The binder covers a surface made mostly of strands, along with one short loop, on a YgiT-type zinc finger protein from Bacillaceae. The strands offer both charged and nonpolar side chains, and the loop carries a serine, an aspartate and a cysteine.

The target sequence is: MAAVKERTPTMVQCPCSCGSEMKQTVGTVVHKINGKQIKLHNIPHYECSDCGTIEYNIKQVKVTPLLRYALRHDLNEVDYIDFQKNH

The binder is a nanobody, which starts as: QVQLQESGGGLVQAGGSLRLSCAASGSTDSIFAMGWYRQAPGKEREFVAGINRYGKTKYADSVKGRFTISRDNAKNTVYLQMNSLKPEDTAVYYCAVGESVANFERMSSSEAYDYWGQGTQVTVSS

Folding the sequences together gives this model.
Amino acid sequence: MAAVKERTPTMVQCPCSCGSEMKQTVGTVVHKINGKQIKLHNIPHYECSDCGTIEYNIKQVKVTPLLRYALRHDLNEVDYIDFQKNH
Amino acid sequence: QVQLQESGGGLVQAGGSLRLSCAASGSTDSIFAMGWYRQAPGKEREFVAGINRYGKTKYADSVKGRFTISRDNAKNTVYLQMNSLKPEDTAVYYCAVGESVANFERMSSSEAYDYWGQGTQVTVSS
């Protein structure tokens, strides 16, 4: 399969009823999983400017492997940039 | 974790003004929304005003036109300017902070705020 050039959108429509735009940003997102809170730092994501709904571009960000790494190692916080360098 | 410290409460005559402040400290990098709630004796805690990191504001109908919420993102501080105060504004005012949460279900509005201050008393005399 030939390589496909992709552009990460800077703004997307919020999936919630508020109808506002989602802002592309890099920052800290809290994940609540199985009664635990795991903070992901320096992670690219989209955030609704009204309601705060969070979305990831799964082609840009591999969130699931990062969260599994945090759970496996009993980590409450993981830096996305550090994770990419070491894994 | 986020610690909240309210200030600016006190006793004021009806028609007067007060300005509340709330400073957030600790792990503040995930803060999305900051706001104020209040609770009078024997009543449920009620929403007063909120502001998010993008500057969008919401007010309870009972305070619109009298209260103004503002935020200094660099200081992680939220302010509530309360004008034209009435005796029914008497309550303990609580600062509240909500984080950017990926797995948070938006259908539960009572779960929008993760951290709460200890409260500051506002008493409005007639």

None of these binders has been made or tested, and all structures and binding effects are computed predictions. Numbering runs sequentially along each chain, without an antibody numbering scheme. Each step makes two replacements in the template, the best design so far, and is compared with it.

The binder's F32 in CDR1 rests against target E47, C51 and G52, while S100 in CDR3 hydrogen-bonds to target E47 and the backbone of V30. Would F32->Y with S100->W be predicted to mature affinity? No, predicted affinity erodes, and the template stays. The variant has no reliable bound position. Both side chains grow, so crowding is a plausible cause.

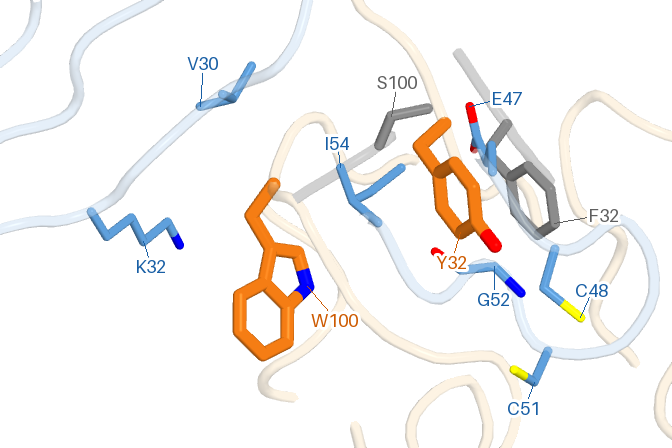
F32->Y and S100->W near target V30, E47, C51 and G52, with old side chains gray, new ones orange and target residues blue. The close-ups each come from a single predicted structure, whose polar contacts are dashed; only those that persist from model to model count as bonds in the text.

N52 in CDR2 hydrogen-bonds to the backbone of target S49 and D50. E99 in CDR3 touches target V30 and forms a salt bridge with K39. Is it true that N52->R with E99->T would impair recognition? True, modelled recognition suffers, and the pair is dropped. No dependable complex emerges. Arginine may be too long for the loop contact, and threonine lacks the charge to pair with lysine.

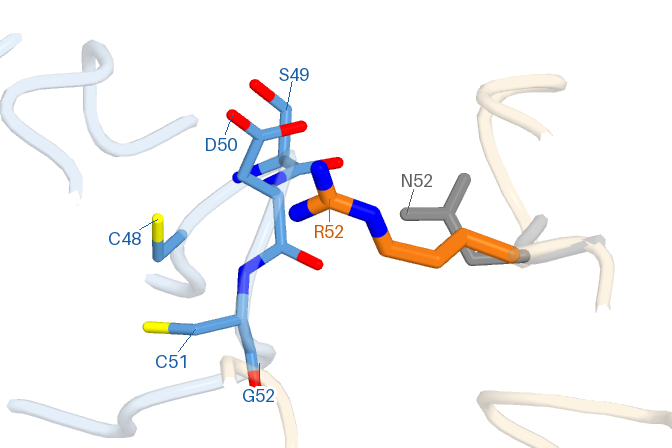
N52->R near target S49 and D50, with the variant laid onto the earlier design's pose.

K56 in CDR2 and D114 in CDR3 form salt bridges with target D50 and K32, respectively. Is predicted binding better after K56->S with D114->S? No, it is worse, so the template is unchanged. The binder's placement becomes uncertain. Neutral serines cannot supply either charge pair, though which loss matters more is unknown.

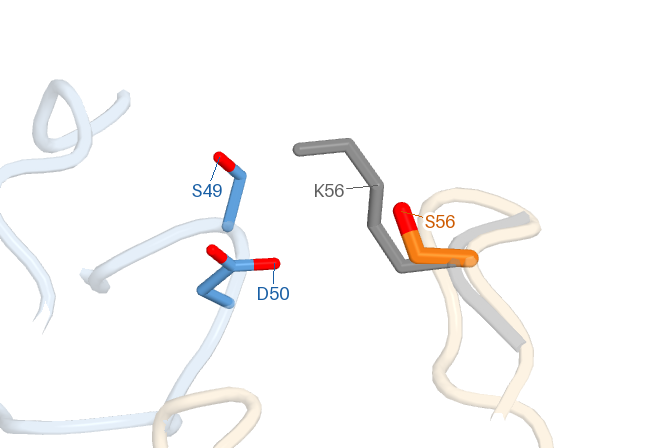
K56->S near target S49 and D50, with the variant superimposed on the earlier design's pose.

Y54 in CDR2 lies against target K23, E47 and S49 and hydrogen-bonds to E47, while R106 in CDR3 only grazes target C51 and G52. Would Y54->N with R106->K be worth keeping? No, predicted binding declines, and no convincing pose remains. Asparagine can hydrogen-bond but lacks the ring's reach and surface, making it the likelier culprit.

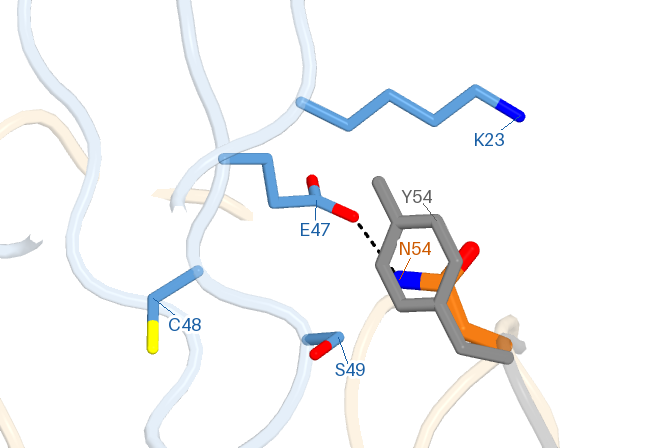
Y54->N near target K23, E47 and S49.

D29 and S30 in CDR1 both lean on target T28. Is D29->L with S30->R expected to enhance affinity, reduce it or leave it alone? It reduces predicted affinity and is set aside. The variant finds no trustworthy fit, perhaps because a long arginine is hard to accommodate where a small serine sat.

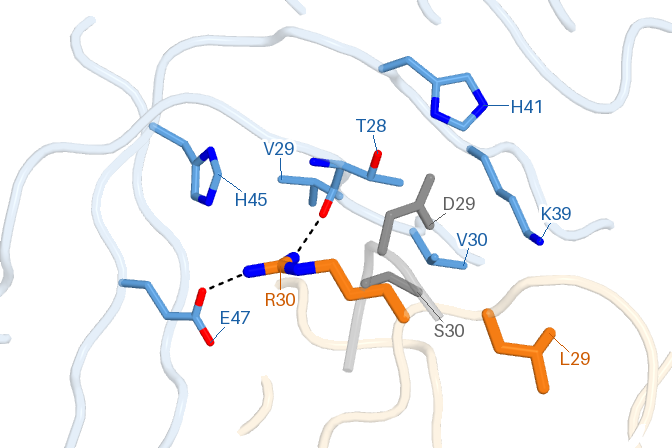
D29->L and S30->R near target T28, V30 and H41.

S27 in CDR1 brushes target K39, and D29 still contacts target T28. Does S27->T with D29->R weaken or strengthen the association? It strengthens the modelled association, and this variant becomes the template. T27 remains a marginal neighbor of target K39, while R29 now lies against target H41. Arginine's longer reach may help, but neither replacement is tried alone.

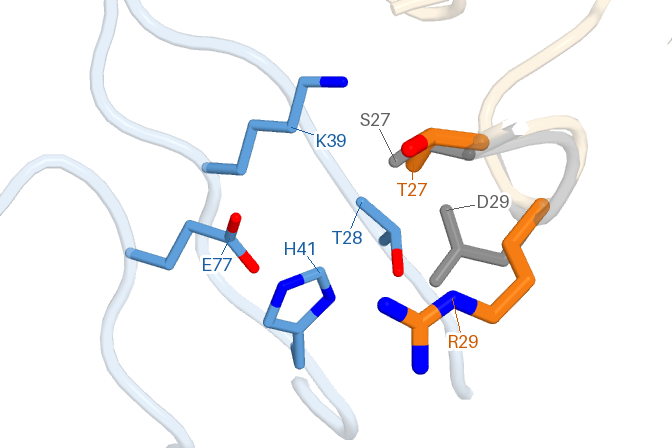
S27->T and D29->R near target T28, K39 and H41.

In CDR2, R53 forms a salt bridge with target E47, and Y54 contacts target K23, E47 and S49. Would R53->P with Y54->V count as affinity maturation? No, predicted affinity falls sharply, and the template stands. The complex cannot be placed with confidence. Neither new side chain can hydrogen-bond to the glutamate, and proline may also distort CDR2.

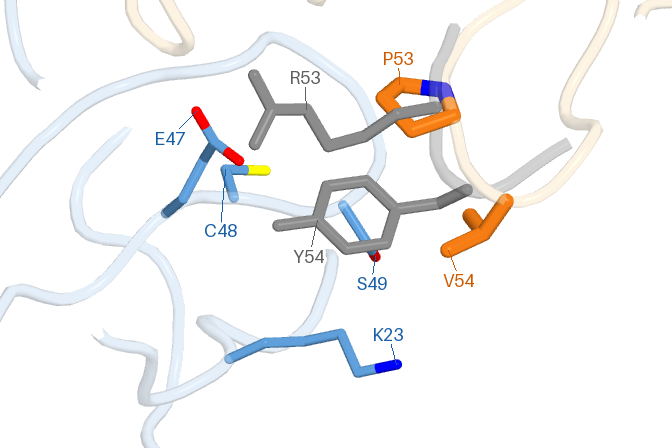
R53->P and Y54->V near target K23, E47 and S49, with the variant laid onto the earlier design's pose.

The binder's R29 rests on target H41, and its F32 on target E47, C51 and G52. Would R29->Y with F32->I impair recognition? Yes, severely in the prediction, so neither is kept. There is no reliable pose to inspect. Branched isoleucine may be a poor substitute for a flat ring, although the tyrosine could share the blame.

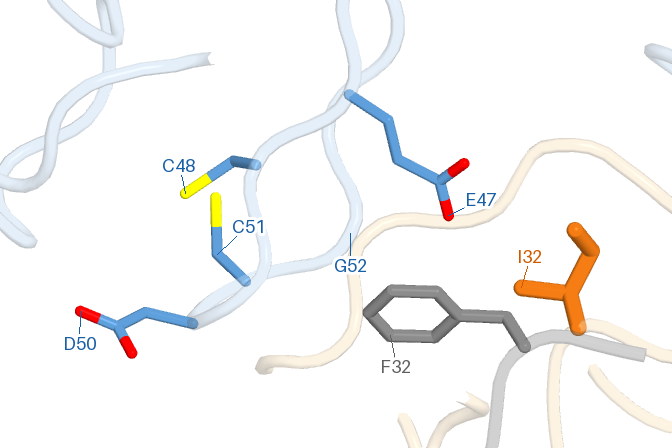
F32->I near target E47, C51 and G52.

F104 and Y115 in CDR3 have no consistent contact with the target. Is binding expected to be better after F104->K with Y115->H? Better, yes, and both enter the template. Neither new residue makes a steady contact, but the binder's K58 in CDR2 gains a salt bridge with target D50. The effect is presumably indirect, since contacts at the replaced positions do not explain it.

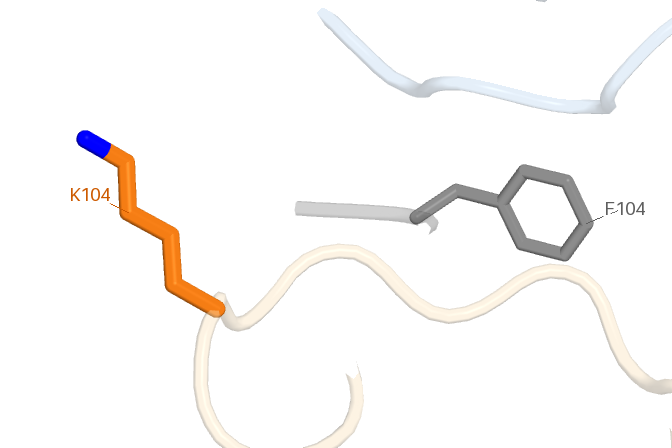
F104->K, with the old binder laid onto the new pose and no target residue close enough to draw.

The binder's N52 holds the backbone of target S49 and D50, and K58 pairs with that aspartate's charge. If N52->H and K58->Y were adopted, would they be worth keeping? No, predicted binding declines steeply, and the template holds. Yet H52 keeps both backbone hydrogen bonds, Y58 hydrogen-bonds to target D50, and the binder's K56 picks up packing and a salt bridge there. Lost charge at 58 or ring bulk may be costly, but the contacts alone do not account for so large a fall.

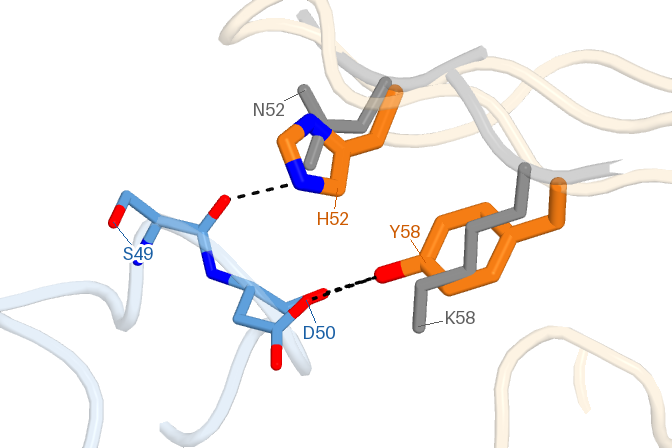
N52->H and K58->Y near target S49 and D50.

The binder's F32 covers target E47, C51 and G52, and S100 bonds to target V30 and E47. Should F32->D with S100->G be classed as affinity-enhancing, affinity-reducing or neutral? It is predicted to be strongly reducing and is discarded. No credible pose is found. Aspartate would put a negative charge near target E47, while glycine removes a hydroxyl and may loosen CDR3.

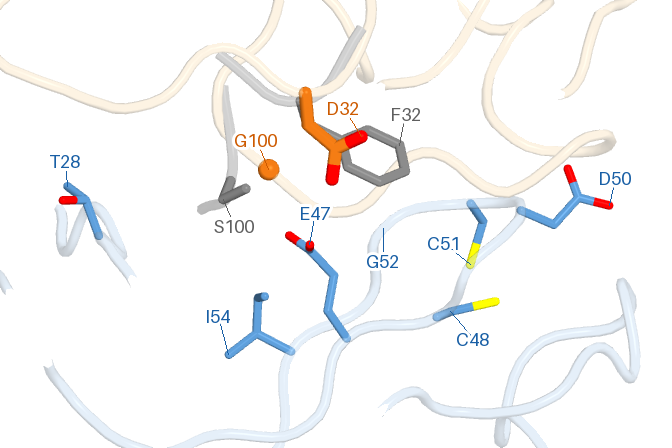
F32->D and S100->G near target E47, C51 and G52, with the variant overlaid on the earlier design's pose.

In the template, R29 both touches and hydrogen-bonds to target H41, while S110 in CDR3 has no steady partner. Does R29->D with S110->T weaken or strengthen the association? It does neither appreciably in the prediction, so the template keeps R29 and S110. D29 contacts target T28 and hydrogen-bonds to it. One polar contact seems to stand in for another, which cautions against crediting arginine alone for the earlier gain.

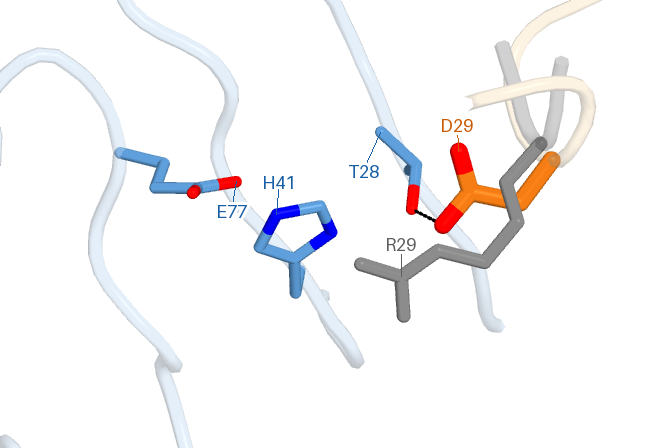
R29->D near target T28 and H41.

The binder's N52 bonds to the backbone of target S49 and D50, and D114 pairs with target K32. Would N52->S with D114->E mature affinity? No, computed affinity erodes, and the pair is left behind. E114 preserves the salt bridge and the binder's K56 gains packing against target D50, but S52 bonds only to target S49. The shorter side chain's missing hydrogen bond is the likeliest cost.

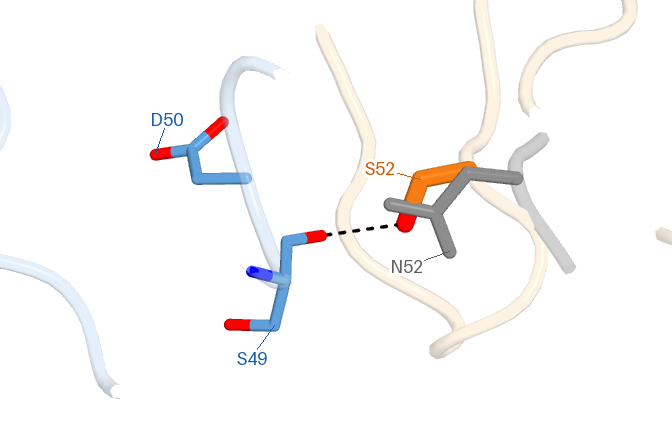
N52->S near target S49 and D50.

The template's T27 now rests against target K39, while R106 makes no lasting contact. Is it true that T27->S with R106->H would impair recognition? Not true: predicted recognition improves, and this becomes the template. S27 only skims target K39 and H106 has no steady partner, but the binder's K56 regains its salt bridge with target D50. A subtle shift in the binder's seating could be responsible, and neither replacement can be singled out.

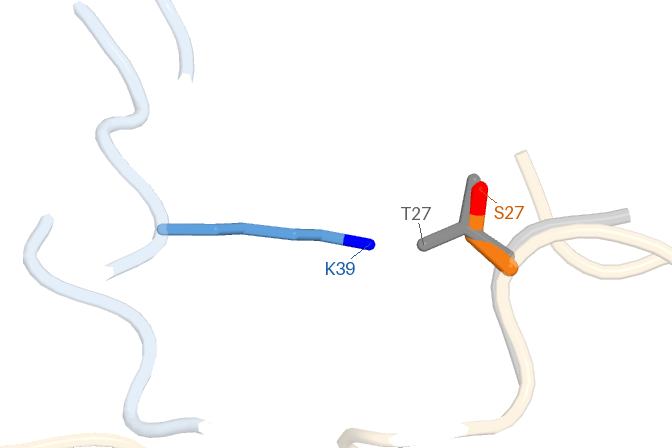
T27->S near target K39.

The binder's R29 hydrogen-bonds to target H41, and N52 to the backbone of target S49 and D50. Is predicted binding better after R29->V with N52->G? No, it is much worse, and the template is retained. The pose is too uncertain to read. Both positions lose their hydrogen-bonding side chains, which may release two parts of the interface together.

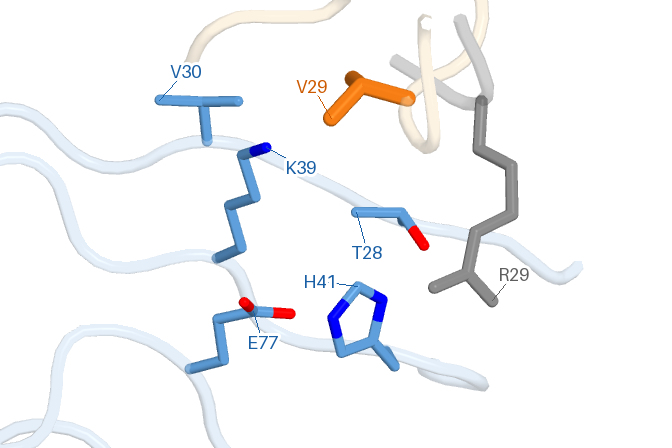
R29->V near target T28 and H41.

The binder's K56 lies against target D50 and forms a salt bridge with it, while S110 has no regular contact. Would K56->R with S110->D be worth keeping? Not especially: predicted binding barely changes, and the template stays. R56 trades the aspartate for a hydrogen bond to target S49, and D110 finds no steady partner. The new bond may offset the lost one.

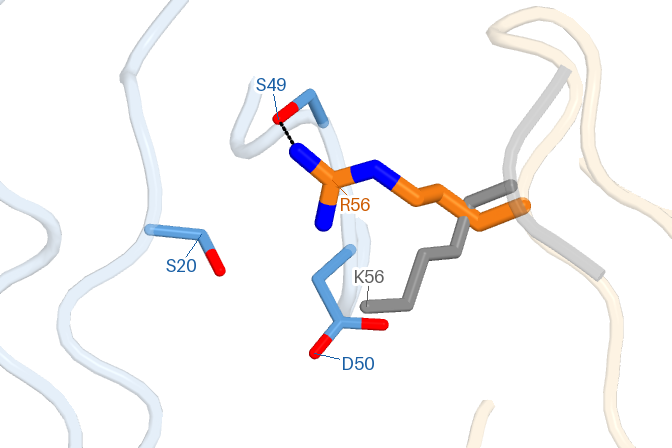
K56->R near target S49 and D50.

The binder's E99 touches target V30 and pairs with K39, and S110 remains without a steady contact. Is E99->V with S110->H expected to enhance affinity, reduce it or be neutral? It greatly reduces predicted affinity and is not adopted. V99 still touches target V30 but loses the salt bridge, and H110 makes no consistent contact. The missing negative charge is the probable cause, in keeping with the earlier threonine variant.

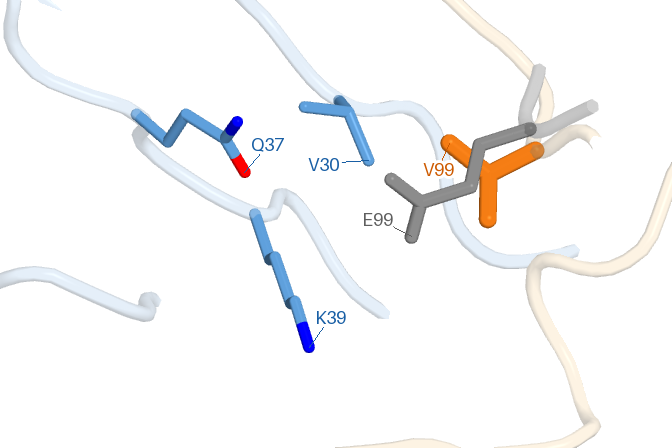
E99->V near target V30 and K39.

The best design overall is the template produced by T27->S with R106->H. It differs from the start by D29->R, F104->K, R106->H and Y115->H, with position 27 back at serine. It is predicted to bind far better than the starting nanobody, although its modelled interface is only moderately certain.

Its sequence is: QVQLQESGGGLVQAGGSLRLSCAASGSTRSIFAMGWYRQAPGKEREFVAGINRYGKTKYADSVKGRFTISRDNAKNTVYLQMNSLKPEDTAVYYCAVGESVANKEHMSSSEAYDHWGQGTQVTVSS

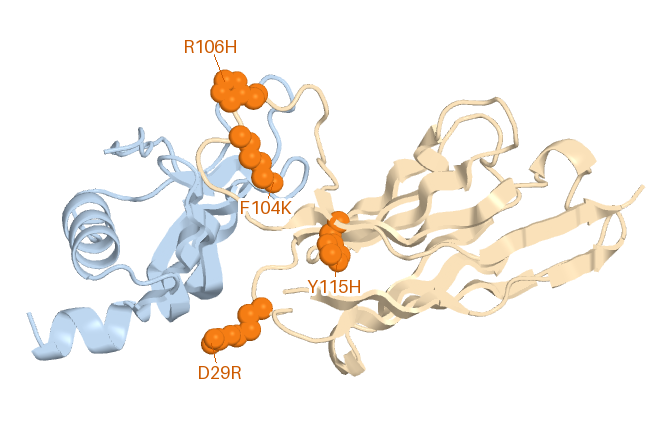
The whole final complex, with the target pale blue, the binder pale orange and side chains that differ from the start as orange spheres.

Because replacements come in pairs, the lessons for single positions are inferences. The predictions favor a binder that lays CDR3 along a target strand, with S100 and A102 making backbone hydrogen bonds to target V30 and V101 packing against it. On either side they favor acidic residues, E99 for target K39 and D114 for target K32. Around target E47 they favor the binder's positive R53, small polar S100, and the rings of F32 and Y54. At the target's S49 and D50 loop they favor asparagine at binder position 52, supported by K58 and by lysine or arginine at 56.

There appears to be more freedom at binder position 29, where arginine and aspartate each find a polar partner, beside a small S30. Position 110 tolerates threonine or aspartate, and CDR3 positions without steady contacts, such as 104, 106 and 115, are worth varying. The predictions argue against removing the charges at 53, 58, 99 or 114, replacing the rings at 32 or 54, changing N52, or adding bulk at 30 or 100.